# Tuning a helical minibinder against a putative acetyltransferase

The target, a putative acetyltransferase from Bacteroidota: MKITEASIADIKEITQLFYETIQEINSKDYPKDEIDDWSSWHEDVDRWAEEIVKFYFIVAKLDAKIVGIASLATDGYLDLMFVHKDFQRQGIAKKLLDEIEKKASEQQNDLIYSDVSITAKGFFEKYGFKVEKQQLKKSKEKELINFKMTKKMTKNNAW

The starting design, a 67-residue minibinder: MSEETKEILLELGRLYRRLQAEAKRLKAEGRHEEAFDVRIARAAVRVTVMLIFKALGEPNFEKYLER

Folding the sequences together gives this model.
């Protein structure tokens, strides 16, 4: 498995992964109207292109297939973390998170923060994120329950 | 802003609008996958303009893409 930075040429595959994972995996934890609203962001090609060029946006690949995505804003906001619907429970999310944490240290972020789905909450708790609050977060027209979560970065990065 | 940079931005703006029209045409013909690919090319033009404005310290690149 290789982890590389995304390019604009990857948008079609990235957005398909995003859409299908929300529809098939996250749907177990959210009602259909919220899933449809959230997954509809896959159509906003300009937003994806901007994020790819503005943030640290990485993809995990198996045999040239994108099987996971993650992104980290310059201020430490972990915006995206998704694993392909057919590649769940293979340690892909953990490997992506390790790269995100490495990048956060390089960017000298004091903490990583994220708005974490019901689906992903347990994963982030397992790897050292703490829930600050449960919240109702607006997507396009719907509001979804999620969790503001944080992980403090180590301050002793002398080497 | 230099005259050369203004000329480049005008060319990118024209290309942006042409790609929008092409994507609409393909979608109207039911060619949705091809339309999506053209929208990706259009997004690449948009982010190119965005990066030029960032390098110049100029805000509001979106207005430049509108007629």
């Amino acid at each position: 498995m290789k982890i590389t930075e995304a390019s604009i040429a990857d948008i079609k595959e990235i957005t398909q992964l995003f859409y299908e994972t929300i529809q098939e995996i996250n749907s177990k934890d959210y009602p259909k109207d919220e899933i449809d609203d959230w997954s509809s962001w896959h159509e906003d090609v300009d937003r994806w292109a901007e994020e790819i060029v503005k943030f640290y946006f990485i993809v995990a690949k198996l045999d040239a297939k994108i099987v996971g995505i993650a992104s980290l804003a310059t201020d430490g906001y972990l915006d995206l973390m998704f694993v392909h619907k057919d590649f769940q429970r293979q340690g892909i999310a953990k490997k992506l998170l390790d790269e995100i944490e490495k990048k956060a240290s390089e960017q000298q972020n004091d903490l990583i923060y994220s708005d974490v789905s019901i689906t992903a909450k347990g994963f982030f708790e397992k790897y050292g994120f703490k829930v600050e609050k449960q919240q109702l977060k607006k997507s396009k027209e719907k509001e979804l329950i999620n969790f503001k979560m944080t992980k403090k970065m180590t301050k002793n990065n002398a080497w | 802003m230099s005259e050369e940079t203004k000329e480049i931005l005008l060319e990118l703006g024209r290309l942006y609008r042409r790609l929008q029209a092409e994507a609409k045409r393909l979608k109207a013909e039911g060619r949705h996958e091809e339309a999506f690919d053209v929208r990706i090319a259009r997004a690449a033009v948009r982010v190119t303009v965005m990066l030029i404005f960032k390098a110049l310290g100029e805000p509001n690149f979106e207005k430049y893409l509108e007629r």

The site is a helical surface of the target, where hydrophobic Ile11, Val45, Ala49 and Val53 lie among charged Lys12, Asp46, Glu50 and Lys54. The starting binder meets it with its second helix, laying Phe36, Ile40, Ala43, Val47 and Met50 against the surface and forming salt bridges through Glu33, Asp37, Arg42 and Arg46.

All structures and outcomes here are computed predictions, with no experimental check. Substitutions are always in the binder, and target residues are labelled as such.

## Mutant 1

With Glu33Asp and Lys54Glu, the binder's predicted hold on the target is firmer than the starting design's. The shorter Asp33 gives up a salt bridge to target Lys12, which it now only grazes. Binder position 54, previously without a steady partner, reverses its charge and pairs with the target's own Lys54. That new bridge plausibly outweighs the lost one, though neither substitution is tried alone. This mutant becomes the current lead.

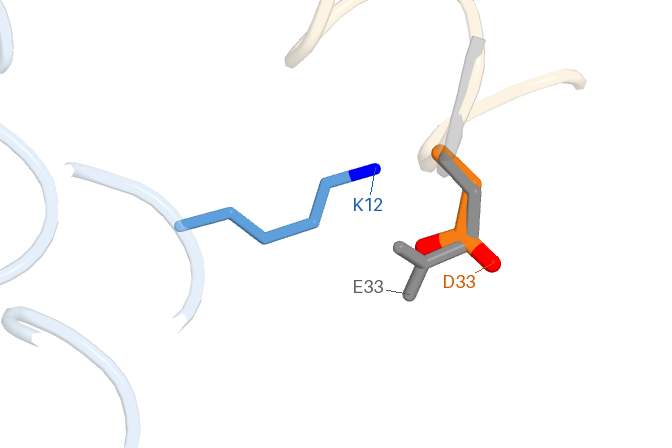
Glu33Asp beside target Lys12, with the old side chain gray, the new one orange and target residues blue. These views use one predicted model apiece and draw its polar contacts as dashes; the discussion ignores those that don't recur across predictions.

## Mutant 2

The predicted effect of Tyr16Gly, Phe36Leu, Arg42Gln and Ala43Val, judged against the current lead, is a large reduction in binding. No reliable bound arrangement emerges. In the lead, Phe36 and Ala43 rest on target Val45, while Arg42 pairs with target Asp46. Glutamine lacks the charge for that pairing, valine may crowd the alanine's spot, and glycine could weaken the first helix.

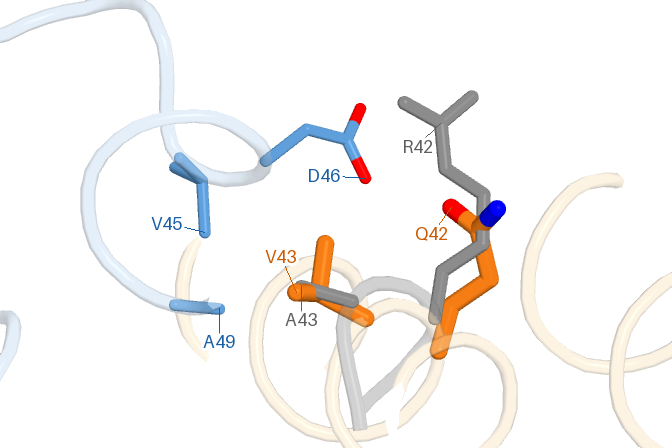
Ala43Val and Arg42Gln with target Val45, Asp46 and Ala49.

## Mutant 3

Together, Asp37Asn, Arg46Gln and Glu62Lys are predicted to be very detrimental to binding. Lys62, in the third helix, turns a repulsion from target Glu50 into a salt bridge, and Tyr16 gains a hydrogen bond to target Asp46. However, Asn37 loses the bridge to target Lys12, Gln46 offers target Glu50 a hydrogen bond in place of a bridge, and Ile40, Ala44 and Val47 each lose some packing. The gains apparently cannot cover these losses along the main helix.

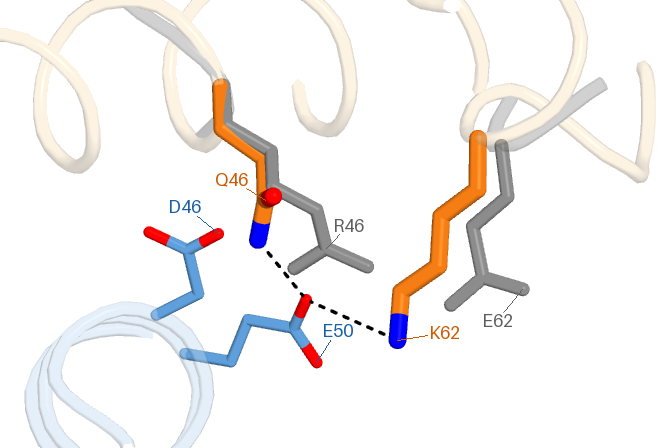
Arg46Gln and Glu62Lys with target Asp46 and Glu50.

## Mutant 4

Where Ala44Asp and Arg46Ile are made, predicted affinity falls steeply, and the binder has no dependable placement. Ala44 normally sits against target Ile8, a hydrophobic neighbor poorly suited to a carboxylate. Isoleucine, meanwhile, cannot replace the salt bridge from Arg46 to target Glu50. Either mismatch could be responsible.

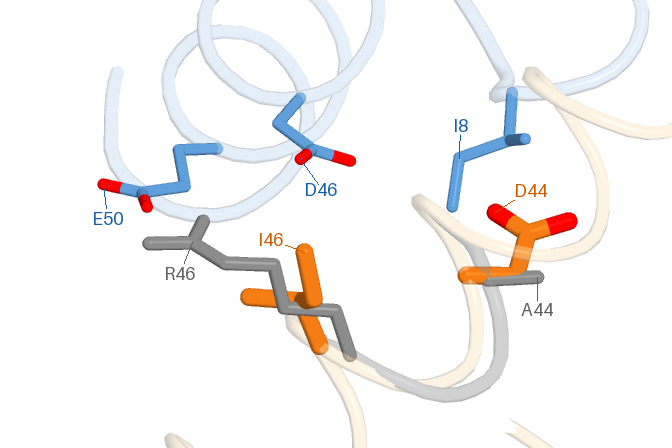
Arg46Ile and Ala44Asp, laid onto the earlier design's pose, with target Ile8, Asp46 and Glu50.

## Mutant 5

Bearing Asp33Asn, Ile40Leu and Phe61Ser, the binder is expected to bind much less strongly. Leu40 keeps target Ile11 and Val45 but trades target Lys12 for Ile8, which Ala44 no longer packs against. Asn33 still skims target Lys12, Ser61 loses a faint touch on target Glu50, and Tyr16 gains a hydrogen bond to target Asp46. These modest shifts do not readily explain so large a drop.

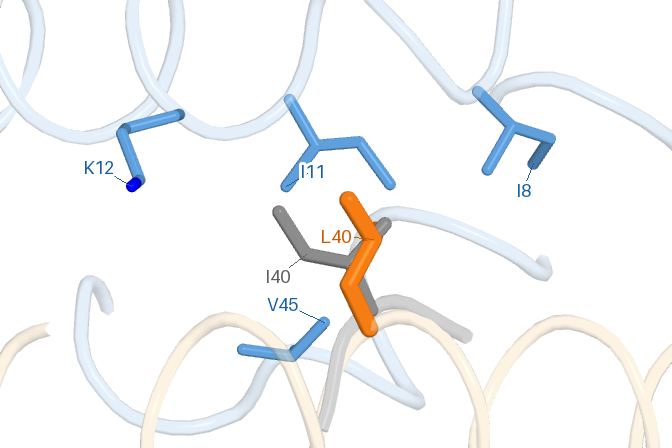
Ile40Leu with target Ile8, Ile11, Lys12 and Val45.

## Mutant 6

With Phe36Leu, Asp37Ser, Phe61Trp and Glu62Lys, the modelled hold is looser than the current lead's. The smaller Leu36 keeps target Lys12 but no longer reaches target Val45. Ser37 loses the salt bridge to target Lys12, and the unchanged Arg42 loses its bridge to target Asp46. Trp61 and Lys62 add no firm contact in return.

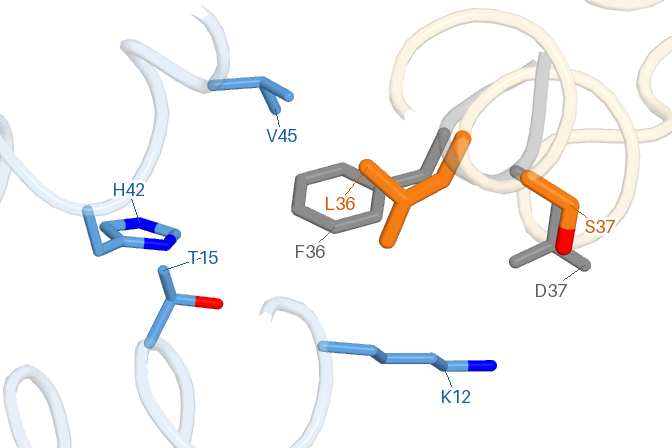
Phe36Leu and Asp37Ser with target Lys12, Thr15, His42 and Val45.

## Mutant 7

The computed effect of Ala43Phe, Ala44Val, Arg46Phe and Glu62Asp is a large reduction in binding, with no trustworthy model of the complex. Ala43 lies directly against target Val45, where a ring may not fit. Phe46 also lacks any polar group to take over Arg46's bond with target Glu50. The share of the other substitutions is unknown.

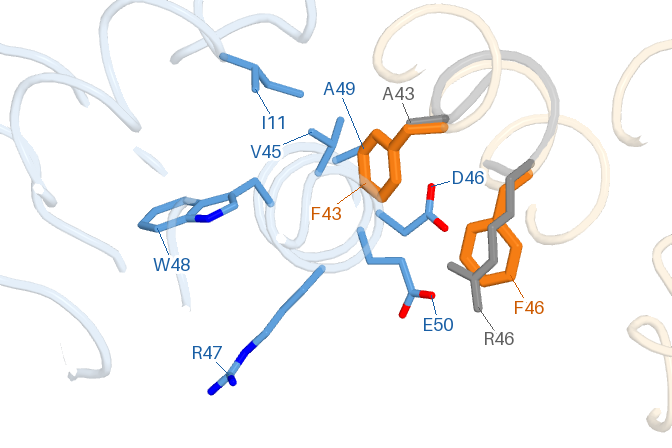
Ala43Phe and Arg46Phe, laid onto the earlier design's pose, with target Val45, Asp46, Ala49 and Glu50.

## Mutant 8

The effect of Ile40Leu and Val47Gly is predicted to be strongly detrimental, leaving the binding mode uncertain. In the lead, Val47 covers target Ala49, Glu50 and Val53. Glycine removes that side chain and tends to destabilize helices, while leucine reshapes the surface facing target Ile11, Lys12 and Val45.

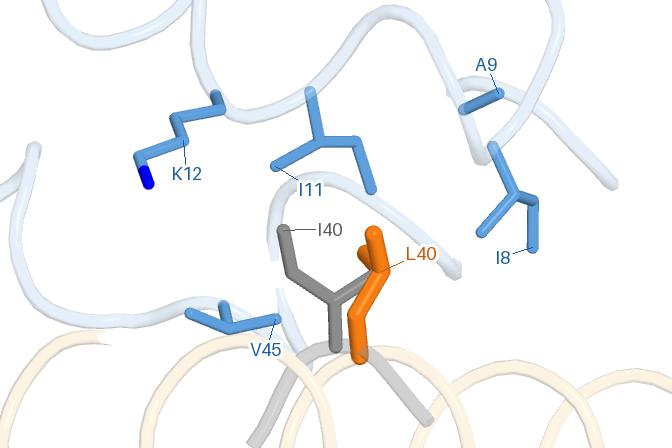
Ile40Leu with target Ile8, Ile11, Lys12 and Val45.

## Mutant 9

Where Arg39Leu, Ala41Leu, Ala44Val and Arg46Tyr are made, predicted affinity climbs. Tyr46 replaces the salt bridge to target Glu50 with a hydrogen bond and packs against both that residue and target Asp46. Leu39 stays on target Val45, though it loses arginine's hydrogen bond to the backbone of target Glu43. Leu41 has no steady target contact, and Val44 only brushes target Ile8.

Elsewhere, Phe36 extends onto target Ile11 and Thr15, Tyr16 hydrogen-bonds to target Asp46, and Ile40 loosens its packing. Tyrosine's combination of a broad ring and a hydroxyl may suit the acidic patch, but the credit belongs to the whole set, which is carried forward as the current lead.

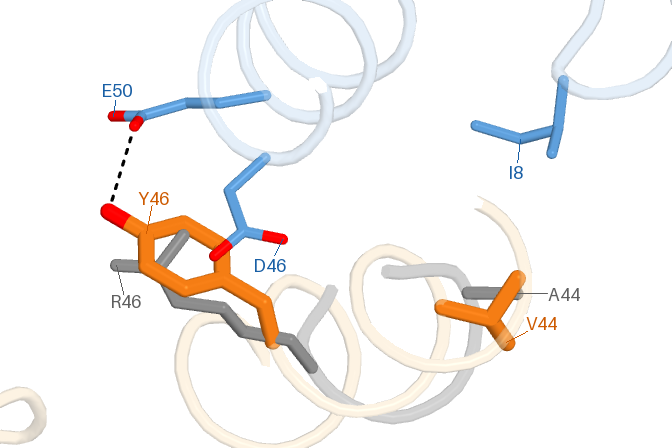
Arg46Tyr and Ala44Val with target Ile8, Asp46 and Glu50.

## Mutant 10

Bearing Asp37Glu and Tyr46Gln, the binder is predicted to bind less strongly. Glu37 keeps the charge yet loses the salt bridge to target Lys12, suggesting that length matters here. Gln46 retains tyrosine's partners, though with less surface to offer. Phe36 also slips off target Thr15, and Ala43 loses a backbone hydrogen bond to target Asp46.

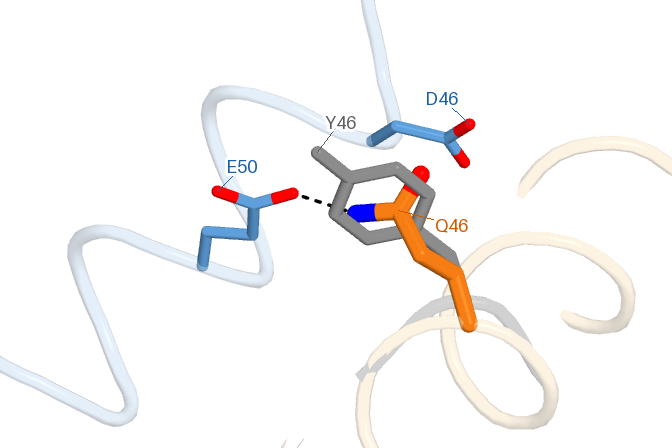
Tyr46Gln with target Asp46 and Glu50.

## Mutant 11

With Phe36Trp, Ala43Asp and Val44Ser, the computed hold is far looser than the current lead's, and no convincing complex forms. Phe36 fits among target Ile11, Lys12, Thr15 and Val45, where tryptophan may be too large. Asp43 would put a negative charge beside target Asp46, and Ser44 a polar group near target Ile8.

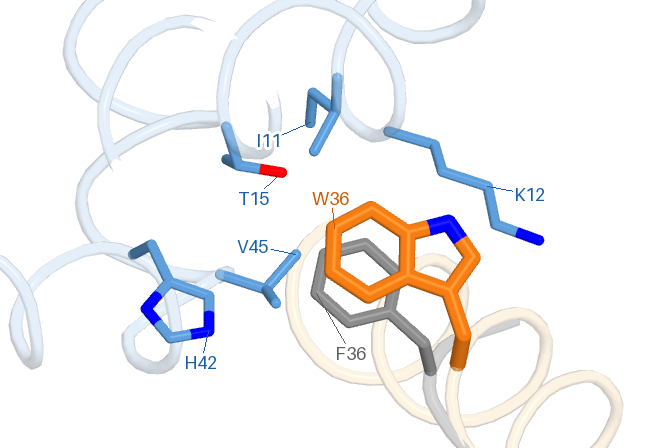
Phe36Trp, laid onto the earlier design's pose, with target Ile11, Lys12, Thr15 and Val45.

## Mutant 12

The predicted effect of Phe36Trp and Ala43Tyr is a large reduction in binding. Again the binder finds no reliable position. Both substitutions enlarge side chains that already touch target Val45, so crowding is a reasonable guess, though it cannot be pinned on either one.

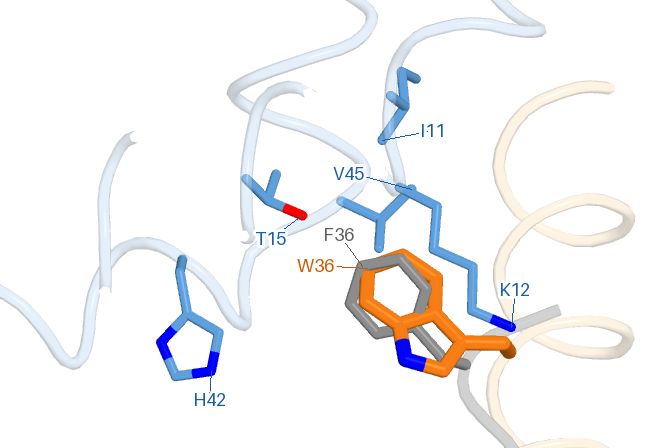
Phe36Trp with target Ile11, Lys12, Thr15, His42 and Val45.

## Mutant 13

In combination, Tyr16Met, Asp37Gln, Ile40Val and Arg42Lys are computed to be highly detrimental. Lys42 preserves the salt bridge to target Asp46, but Met16 drops the hydrogen bond to it, and Gln37 loses target Lys12. Val40 makes only marginal contact, much as isoleucine did. The damage appears to spread, as Tyr46 loses its grip on target Glu50 and Phe36 leaves target Thr15.

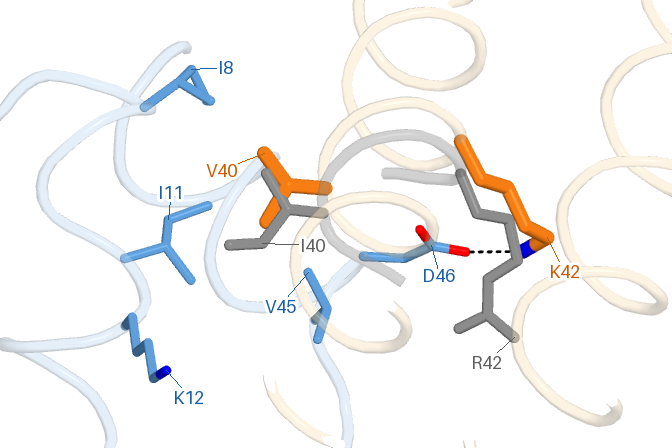
Ile40Val and Arg42Lys with target Ile8, Ile11, Val45 and Asp46.

## Mutant 14

Where Phe36Trp, Arg42Tyr, Val44Ala and Val47Thr are made, predicted affinity plunges, and the docking is unresolved. Besides enlarging the ring at position 36, this set removes the charge that pairs with target Asp46 and brings a hydroxyl to the hydrophobic target Ala49 and Val53. Alanine at 44 served earlier leads, so it seems the least likely cause.

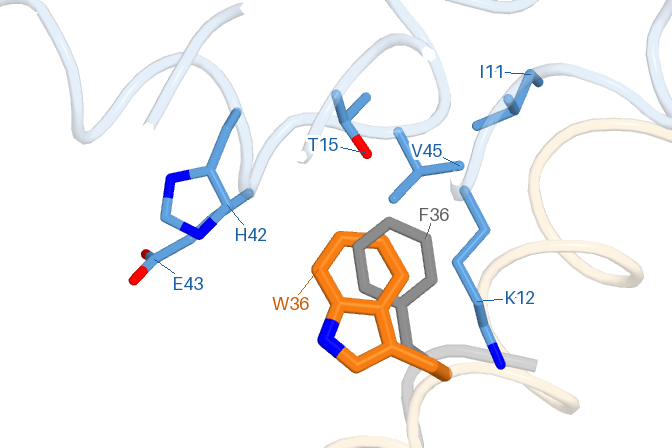
Phe36Trp, laid onto the earlier design's pose, with target Ile11, Lys12, Thr15 and Val45.

## Mutant 15

Bearing Leu15Glu, Gln20Asp and Phe53Ala, the binder is predicted to bind more strongly. None of these positions, in the first and second helices, steadily touches the target before or after. Val44 now packs against target Ile8, while Ala43 loses its backbone hydrogen bond to target Asp46. The contacts do not really explain the gain, which may be indirect. This mutant becomes the current lead.

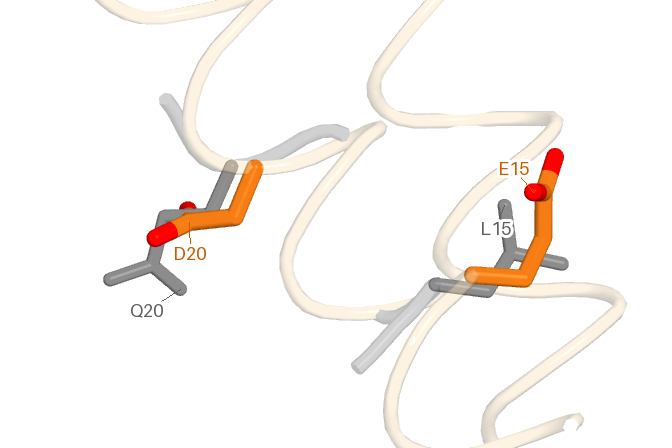
Leu15Glu and Gln20Asp, with no target residue near enough to be drawn.

## Mutant 16

With Phe36Tyr, Leu39Trp, Ala43Ser and Tyr46Lys, the predicted hold is much looser than the current lead's. Yet polar contacts abound. Tyr36 hydrogen-bonds to target Thr15 and the backbone of target His42, Ser43 hydrogen-bonds to target Asp46, and Lys46 bridges target Asp46 and Glu50. Trp39 stays on target Val45.

Packing is lost, however, between position 36 and target Ile11 and Thr15, and between position 46 and target Glu50. Polar groups must shed water to bond at an interface, so perhaps the new bonds do not repay the lost fit.

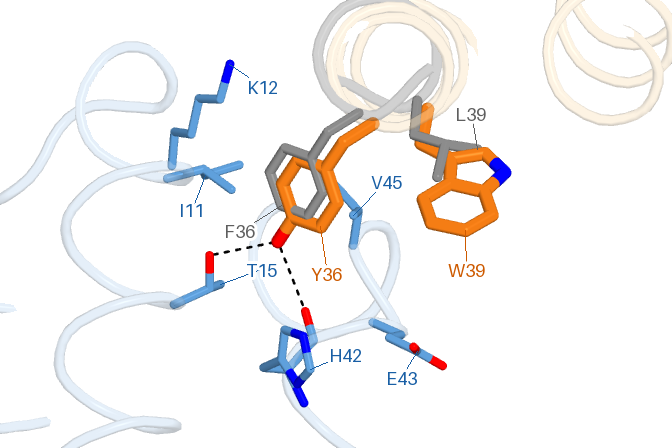
Phe36Tyr and Leu39Trp with target Ile11, Thr15, His42 and Val45.

## Mutant 17

The modelled effect of Asp33Asn and Arg42Glu is a large reduction in binding. Position 33 still only grazes target Lys12, whereas Glu42 turns the salt bridge with target Asp46 into a meeting of like charges. Val44 also loses its packing on target Ile8. Repulsion is the likeliest explanation, although Asp33Asn also appears in mutant 5 and cannot be cleared.

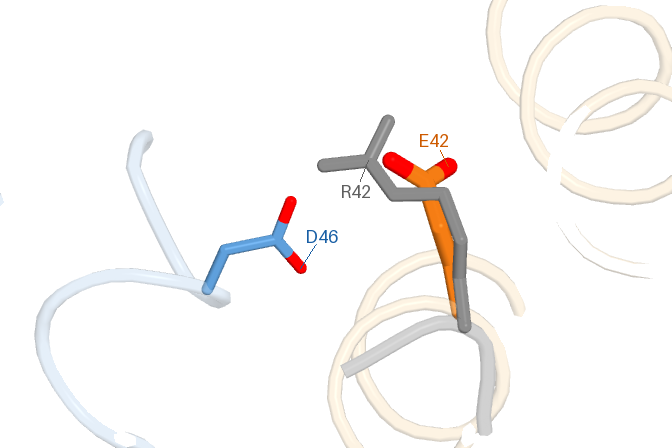
Arg42Glu with target Asp46.

## Mutant 18

The effect of Phe36Met and Val47Lys is expected to be severely detrimental. Flexible Met36 keeps target Lys12 and Val45 but not target Ile11 or Thr15. Lys47 abandons target Ala49 and Val53, a poor setting for a charge, and contacts target Ile8 instead. Val44 and Tyr46 lose packing too, suggesting that the helix sits less snugly.

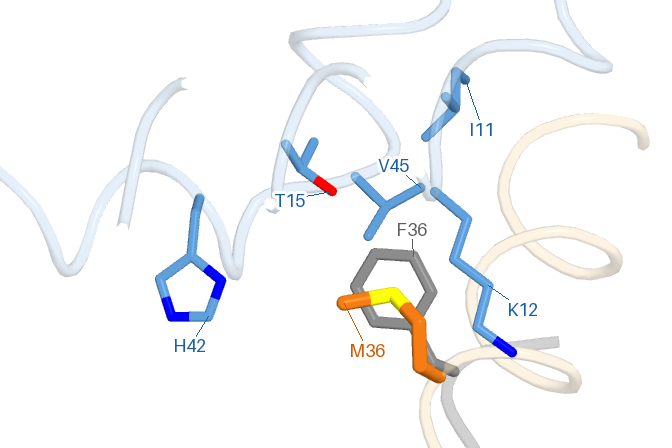
Phe36Met with target Ile11, Lys12, Thr15 and Val45.

## Mutant 19

Where Tyr16Arg, Asp37Met, Ile40Leu and Arg42His are made, predicted affinity drops sharply. The salt bridge to target Asp46 passes from position 42 to Arg16, while His42 and the Ala43 backbone hydrogen-bond to the same aspartate. Leu40 packs on target Ile11. The clearest loss is the bridge to target Lys12, which Met37 cannot make, though that may not explain the whole decline.

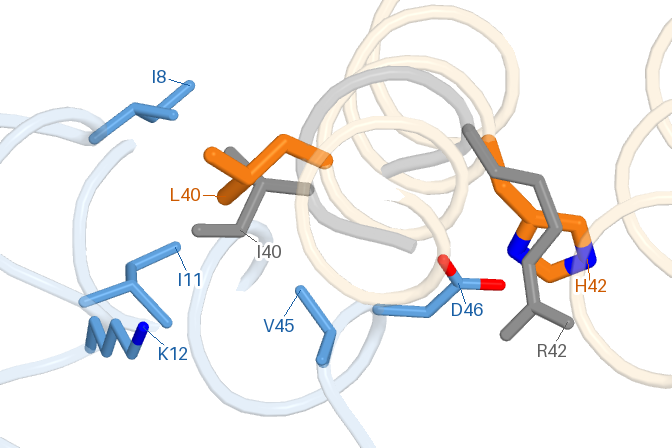
Ile40Leu and Arg42His with target Ile11, Lys12, Val45 and Asp46.

## What this target wants

The best design is mutant 15, which also carries the substitutions of mutants 1 and 9. It is predicted to bind far better than the starting design, with a confidently modelled interface.

Its sequence: MSEETKEILLELGREYRRLDAEAKRLKAEGRHDEAFDVLILRAVVYVTVMLIAEALGEPNFEKYLER

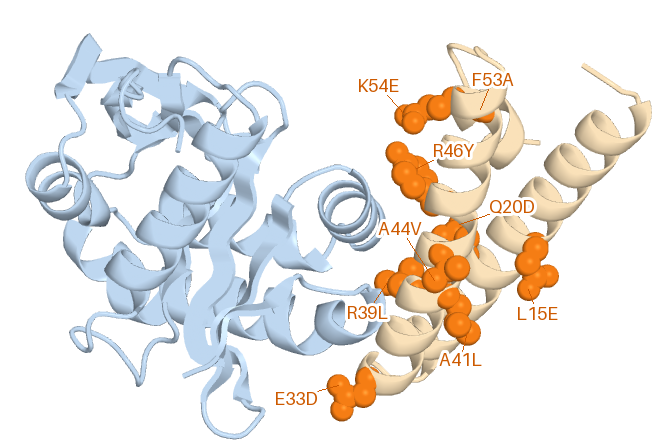
The final complex, with the target pale blue, the binder pale orange and side chains that differ from the start as orange spheres.

Because substitutions always come in groups, these preferences are inferences. The predictions favor a closely fitted hydrophobic face on the binder's second helix. Phe36 covers target Ile11, Lys12, Thr15 and Val45, and every mutant replacing it fares worse. Leu39 and a small Ala43 meet target Val45, Val44 meets target Ile8, Val47 covers target Ala49 and Val53, and Met50 rests on target Glu50 and Lys54. No mutant replacing Ile40 improves, despite its light contacts in the later leads.

Around that face, the predictions favor matched polar partners: a short, acidic Asp37 for target Lys12, a positive Arg42 and hydrogen-bonding Tyr16 for target Asp46, Tyr46 with its ring and hydroxyl for target Glu50, and an acidic Glu54 for target Lys54.

They disfavor tryptophan at 36, anything larger than alanine at 43, polar or charged side chains at 44 and 47, an acid at 42, and giving up close packing merely to add hydrogen bonds or salt bridges.